Engineer: The target is a Sel1 repeat family protein from Gallionella sp.: MWTRLTSPLWAGMLVFGLAAEVALATPEEDVAKANQLFEEADFKESTRLYLQAADQNYLPAQVHLGEMLMGGTEYNEAFGWFLTAAFQGDAAGQFNVGQMYLNGFGVEASPSKAFYWIKKAAEQDYLDAVRLLAASYRPVTEKSVEGQIDKGKSVEAESQLKNALGIEHNQEQADFWAAKLPALEKEARRLLKKVRDANEKKRAEEAEKAKEAQSKLLCGLKC

The starting binder is this nanobody: QVQLVESGGGLVQAGGSLRLSCAASGIKGNLFFMAWYRQDPGKQRALVARITALGTTTYDDSVKGRFTISRDNAKNTVHLQMNSLKPEDTAVYYCNAYSVLEIDEYWGQGTQVTVSS

The two are predicted to dock like this:
């Protein structure tokens, strides 16, 4: 089966020649179809399309496949896909690799390696990474934990709990990363609202189509 | 070879309870989800409940609040606790599982649940 051994570059050159005469699915189109197939419970074909797109270095597919493997607790394989995306500069892949180093999922836990990858994601304004760095650099003080200080806790104990990345507290760095949060959080809320509005519109359109189909059925019975 | 073996089916009066169990053997790696489907006489199989390896659950609207799915990842088992059973719950119940790593879906042989009024 030499076609499976054909290099991506050679296959891409041949596909370009055929694509001028026959439209070929892009990795983005493959992922859209895979999402639909997953909702239809065609899990085998869905997974194959995600894998096909990921093998073509489509970053969203690599990250999604990593997330699926995480959901199945296949940590070694999930790490491989997130790392593949992370080395290509994908911020979500970088953050997930960092999280896996924090938790020891698929790799030996390492706060220093986690910091490396989370910092790379934060440098791309990945919101969760920026939040984590802002929190991790912030010194623990009696004021900063005032609502959390119970009898028997101390600033030193809380400082150790907040040092998951194993980095030294640094107010200048904490302020730098925290300063990014208002704009990033505003954009995240805007995008979430946009998704919710689109879903509401879709549900309304589906409800109207269902209402029209029912009216046509009833009309067919009486008309 | 992967096998899913259901147990716990049977006859029960309306309002009663049953607990279905399914054990998976021969698995390479882990199961992404385990699920219960049911097939009413003369109909296609329909999802009842699904649970991922991380514990995320999905229920058909007709069973929400009455049925609870759970799994034991170490034993590769899934359970369906069925409470407040109705005659409409009468069906063959099938265990189902999916492996992302193997890109493969598995089915049990089914177990009959009969709810008498």
């Amino acid at each position: 089966m030499w076609t499976r051994l054909t290099s991506p570059l050679w296959a891409g050159m041949l596909v370009f020649g055929l694509a001028a005469e026959v439209a070929l699915a892009t990795p983005e189109e493959d992922v859209a179809k895979a999402n639909q197939l997953f909702e239809e419970a065609d899990f085998k074909e869905s997974t194959r399309l995600y894998l096909q797109a990921a093998d073509q270095n489509y970053l969203p597919a690599q990250v999604h496949l990593g997330e699926m493997l995480m959901g199945g607790t296949e940590y070694n394989e999930a790490f491989g896909w997130f790392l593949t995306a992370a080395f290509q500069g994908d911020a979500a892949g970088q953050f997930n690799v960092g999280q896996m180093y924090l938790n020891g999922f698929g790799v030996e836990a390492s706060p220093s390696k986690a910091f490396y990858w989370i910092k790379k994601a934060a440098e791309q304004d990945y919101l969760d990474a920026v939040r984590l760095l802002a929190a991790s650099y912030r010194p623990v003080t009696e004021k900063s934990v005032e609502g959390q200080i119970d009898k028997g806790k101390s600033v030193e104990a809380e400082s150790q709990l907040k040092n998951a990345l194993g980095i030294e507290h640094n107010q200048e760095q904490a302020d730098f990363w925290a300063a990014k949060l208002p704009a990033l959080e505003k954009e995240a809320r805007r995008l979430l609202k946009k998704v919710r509005d689109a879903n509401e519109k879709k549900r309304a359109e589906e409800a109207e189509k269902a209402k029209e189909a029912q009216s046509k059925l009833l009309c067919g019975l009486k008309c | 070879q992967v096998q899913l073996v259901e147990s716990g089916g049977g006859l029960v009066q309306a309002g009663g309870s049953l607990r279905l169990s399914c054990a998976a053997s021969g698995i390479k790696g882990n199961l992404f989800f385990m699920a219960w489907y049911r097939q009413d006489p003369g109909k296609q199989r329909a999802l009842v409940a699904r649970i991922t390896a991380l514990g995320t659950t999905t229920y058909d609207d007709s069973v929400k609040g009455r049925f609870t799915i759970s799994r034991d990842n170490a034993k590769n088992t899934v359970h369906l606790q069925m409470n407040s059973l109705k005659p409409e719950d009468t069906a063959v119940y099938y265990c189902n599982a999916y492996s992302v790593l193997e890109i493969d879906e598995y089915w049990g042989q089914g177990t009959q649940v009969t709810v008498s009024s």

How does it sit on the target?

Analyst: All the structures and outcomes here are computed predictions about the interface, and none is measured. Numbering runs sequentially along each chain, with no antibody scheme.

All three binding loops meet a mostly helical patch. In CDR1, Asn30 hydrogen bonds to target Thr73 and Glu74, while Phe32 lies against target Phe38, Gly71 and Gly72. In CDR2, Ala53 and Leu54 cover target Gly71 through Thr73. Binder Phe33, Arg50 and Tyr98 gather around target Phe43. The rest of the CDR3 contacts reach target Lys44, Thr47, Leu69, Glu74 and Glu77, and include a salt bridge from binder Asp104 to Lys44.

Engineer: What happens on mutating the binder's arginine 50 to asparagine?

Analyst: That design is far less likely to bind, by the model. Arg50 in CDR2 rests against target Phe43, and with asparagine the nanobody has no reliable placement. The shorter, neutral side chain may lack the reach or charge needed here.

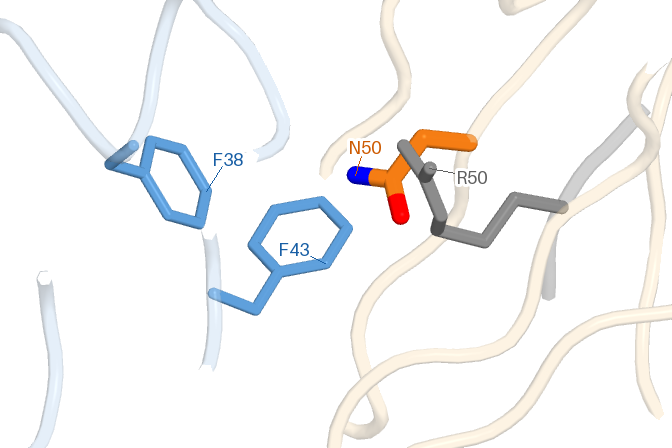
Arginine 50 to asparagine, with the old side chain in gray, the new one in orange, and target Phe38 and Phe43 in blue. Throughout, dashed lines are the polar contacts of just the one model drawn; the text counts only contacts that most of the models share.

Engineer: And phenylalanine 33 to arginine, in CDR1?

Analyst: The modelled interface deteriorates sharply. Phe33 meets target Phe43, whereas the arginine design finds no convincing pose. A flexible, charged side chain is probably a poor substitute for a ring beside that aromatic group.

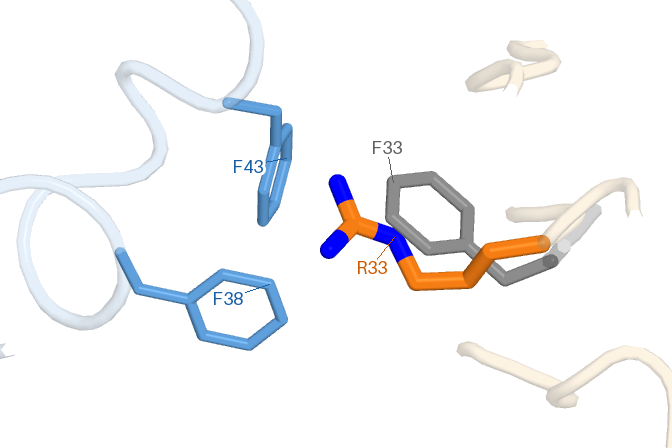
Phenylalanine 33 to arginine, overlaid on the parent's pose near target Phe38 and Phe43.

Engineer: How does isoleucine 103 to tryptophan fare?

Analyst: It is expected to be a much weaker binder. Ile103 in CDR3 sits against target Lys44 and Thr47, and with tryptophan the docking becomes uncertain. The indole may be too bulky to fit along that helix.

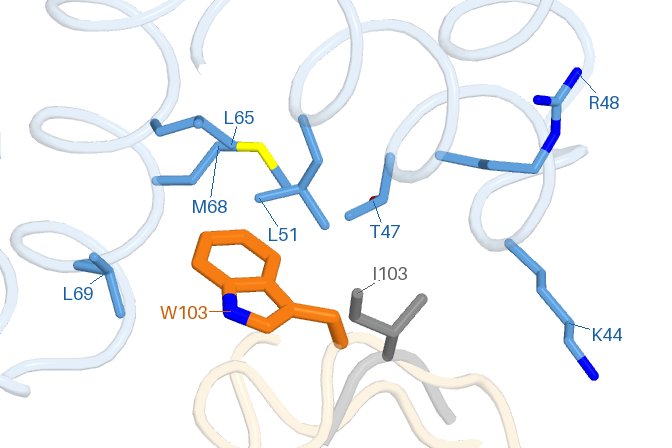
Isoleucine 103 to tryptophan, among target residues including Lys44, Thr47, Leu51 and Leu69.

Engineer: What about valine 100 to isoleucine, in the same loop?

Analyst: The modelled interface improves. Valine touches target Leu69, and isoleucine keeps that contact while also reaching Met68. The extra carbon plausibly fills space against these hydrophobic side chains while preserving valine's branched shape. This design becomes the parent sequence, on which further mutations are made.

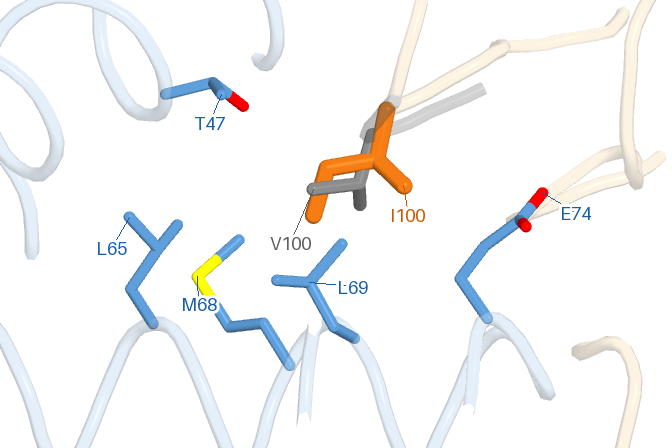
Valine 100 to isoleucine, facing target Thr47, Leu65, Met68, Leu69 and Glu74.

Engineer: What does leucine 54 to tyrosine do?

Analyst: By the model, binding becomes much less likely. Leu54 in CDR2 lies over target Gly71 and Thr73, and the tyrosine design cannot be placed with confidence. A long, rigid ring may fit poorly so close to the target backbone.

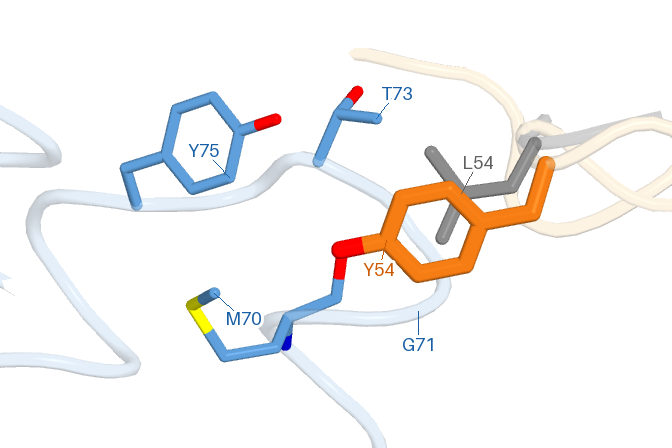
Leucine 54 to tyrosine, beside target Met70, Gly71, Thr73 and Tyr75.

Engineer: And phenylalanine 32 to serine?

Analyst: This design is expected to be a weaker binder. In the parent sequence, the CDR1 ring spans target Phe38, Met68, Gly71 and Gly72, but serine only grazes the glycines and Glu74. Binder Ala53 and Leu54 gain backbone hydrogen bonds to target Gly71, while binder Asn30 loses its bond to Glu74. The new bonds apparently cannot make up for that and the missing hydrophobic packing.

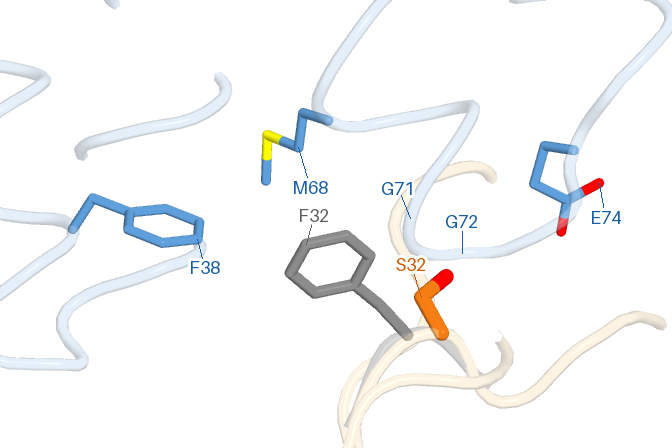
Phenylalanine 32 to serine, with target Phe38, Met68, Gly71, Gly72 and Glu74.

Engineer: How about arginine 50 to isoleucine?

Analyst: The modelled interface deteriorates greatly. Arginine's contact with target Phe43 gives way to a complex with no dependable arrangement. Since both asparagine and isoleucine fare badly, neither polarity nor hydrophobicity alone seems enough here.

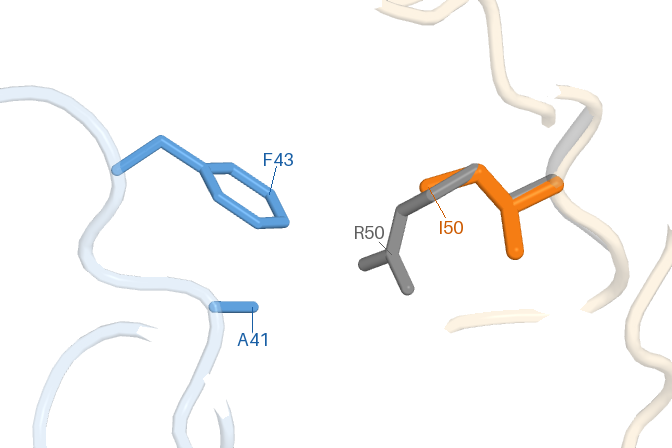
Arginine 50 to isoleucine, superimposed on the parent's pose by target Ala41 and Phe43.

Engineer: What comes of threonine 52 to lysine, in CDR2?

Analyst: The design is more likely to bind, by the model. Neither residue holds a steady contact with the target, so the contacts do not explain the gain. Lys52 joins Ile100 in the parent sequence.

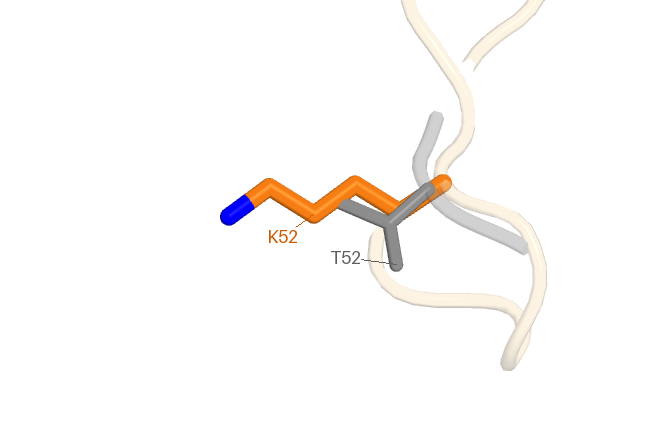
Threonine 52 to lysine, with no target residue near enough to draw.

Engineer: And phenylalanine 33 to leucine?

Analyst: A weaker binder is expected. Leucine still touches target Phe43, but neighbouring binder Phe32 loses its contact with target Gly72. An aliphatic side chain seems to replace only part of what the flat ring provides.

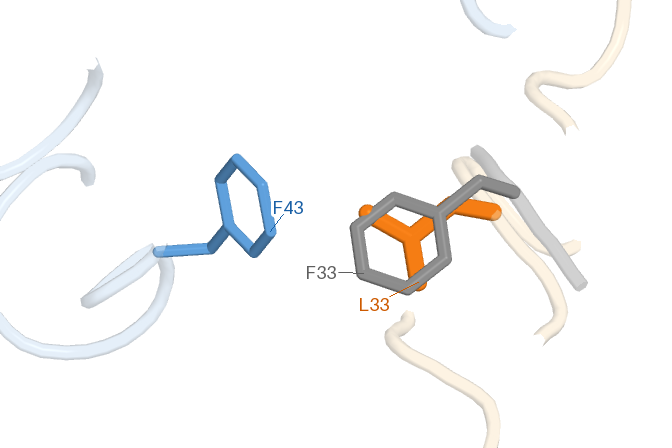
Phenylalanine 33 to leucine, next to target Phe43.

Engineer: What about phenylalanine 33 to tyrosine?

Analyst: This one is expected to be a stronger binder. Tyrosine keeps the contact with target Phe43, which binder Phe32 and Lys52 now also touch, and binder Ile100 reaches target Thr47. In exchange, binder Arg50 eases off Phe43, Tyr98 loses its hydrogen bond to that residue's backbone, and Ile103 leaves target Lys44.

The new hydroxyl shows no hydrogen bond to the target, so the benefit may come from keeping a ring while the surrounding packing shifts. Tyr33 is carried into the parent sequence.

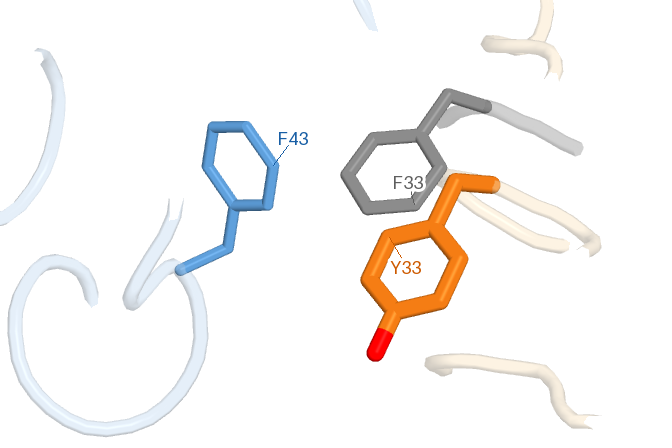
Phenylalanine 33 to tyrosine, next to target Phe43.

Engineer: How does phenylalanine 32 to alanine turn out?

Analyst: The modelled interface deteriorates severely. The ring now contacts target Phe38, Phe43, Met68, Gly71 and Gly72, whereas alanine merely brushes Gly72. Binder Arg50, Tyr98 and Ile103 recover their earlier contacts, but Lys52, Leu54 and Ile100 lose packing. Together with the serine design, this suggests that a small side chain leaves a central space unfilled.

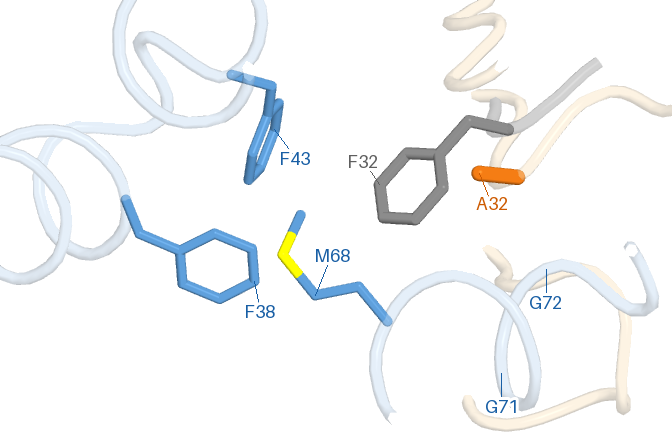
Phenylalanine 32 to alanine, amid target Phe38, Phe43, Met68, Gly71 and Gly72.

Engineer: And isoleucine 100 to threonine?

Analyst: The model makes this design far less likely to bind. Ile100 nestles against target Thr47, Met68 and Leu69, and no trustworthy pose emerges with threonine. Because threonine is about the size of the original valine, the likelier problem is its hydroxyl in a largely hydrophobic spot.

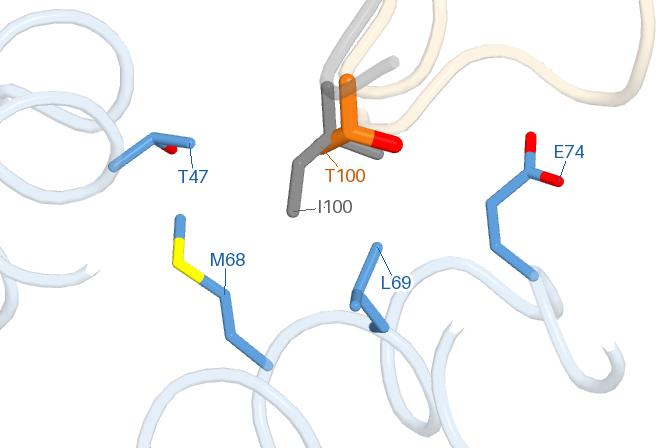
Isoleucine 100 to threonine, laid onto the parent's pose with target Thr47, Met68, Leu69 and Glu74.

Engineer: What does lysine 28 to threonine do?

Analyst: The modelled interface is essentially unchanged. Neither residue at this CDR1 position engages the target consistently, which may explain the tolerance. Binder Arg50 settles back against target Phe43 without evident benefit, and the parent sequence keeps Lys28.

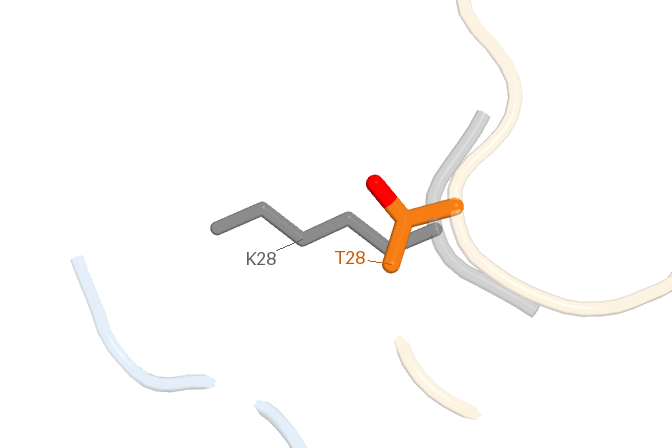
Lysine 28 to threonine, with no target residue close enough to show.

Engineer: How about arginine 50 to tyrosine?

Analyst: It is expected to be a far weaker binder. Arg50 only skims target Ala41 and Phe43 in this parent sequence, and tyrosine makes no lasting contact. So small a difference does not explain the drop. Arginine might support the binder's own loops or contribute through its charge.

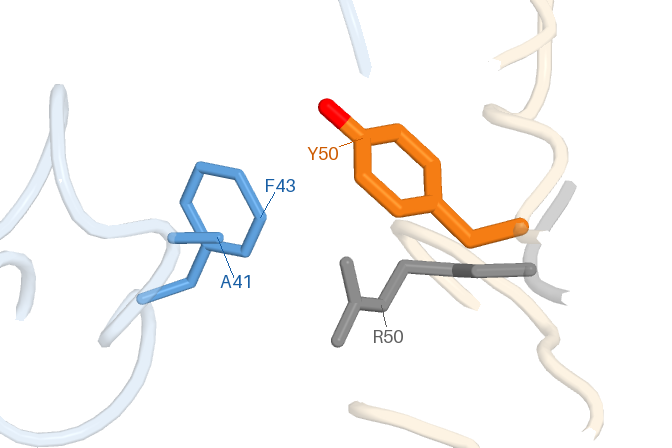
Arginine 50 to tyrosine, near target Ala41 and Phe43.

Engineer: And tyrosine 98 to threonine?

Analyst: Binding is much less likely, by the model. Tyr98 in CDR3 lies against target Phe43 and Lys44 and hydrogen bonds to Thr47, while the threonine design has no settled position. Threonine also has a hydroxyl, but is probably too short to place it there and offers no ring for packing.

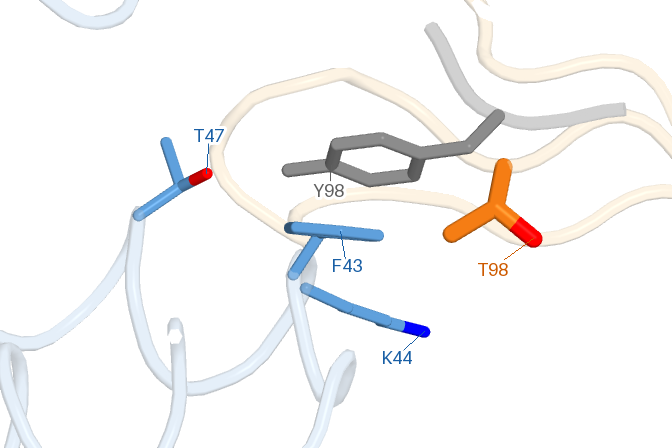
Tyrosine 98 to threonine, overlaid on the parent's pose with target Phe43, Lys44 and Thr47.

Engineer: Which design comes out best overall?

Analyst: The one combining valine 100 to isoleucine, threonine 52 to lysine and phenylalanine 33 to tyrosine. Its interface is confidently predicted, and it is expected to be a much stronger binder than the starting design.

Its sequence is: QVQLVESGGGLVQAGGSLRLSCAASGIKGNLFYMAWYRQDPGKQRALVARIKALGTTTYDDSVKGRFTISRDNAKNTVHLQMNSLKPEDTAVYYCNAYSILEIDEYWGQGTQVTVSS

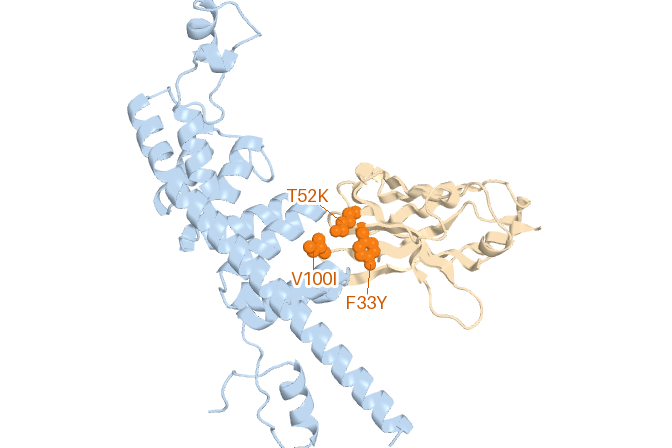
The whole final complex, with the target in pale blue, the binder in pale orange and the mutated side chains as orange spheres.

Engineer: So what does this target want from a binder?

Analyst: The predictions favor aromatic rings around target Phe43. On the binder, that means Phe32, which also covers target Phe38, Met68, Gly71 and Gly72; a ring at 33, preferably tyrosine; and Tyr98, with its hydrogen bond to target Thr47.

They also favor branched hydrophobic side chains nearby: Ile100 against target Met68 and Leu69, Ile103 against Thr47, and Leu54 over Gly71 and Thr73. Binder Arg50 and Lys52 are preferred, though their contacts do not fully explain why. Binder Asn30 and Leu101 keep their contacts around target Glu74, but no mutation tests them.

The changes to avoid, by the model, are shrinking 32 or 98, removing the ring at 33, making 100 polar, putting large aromatics at 54 or 103, and replacing Arg50.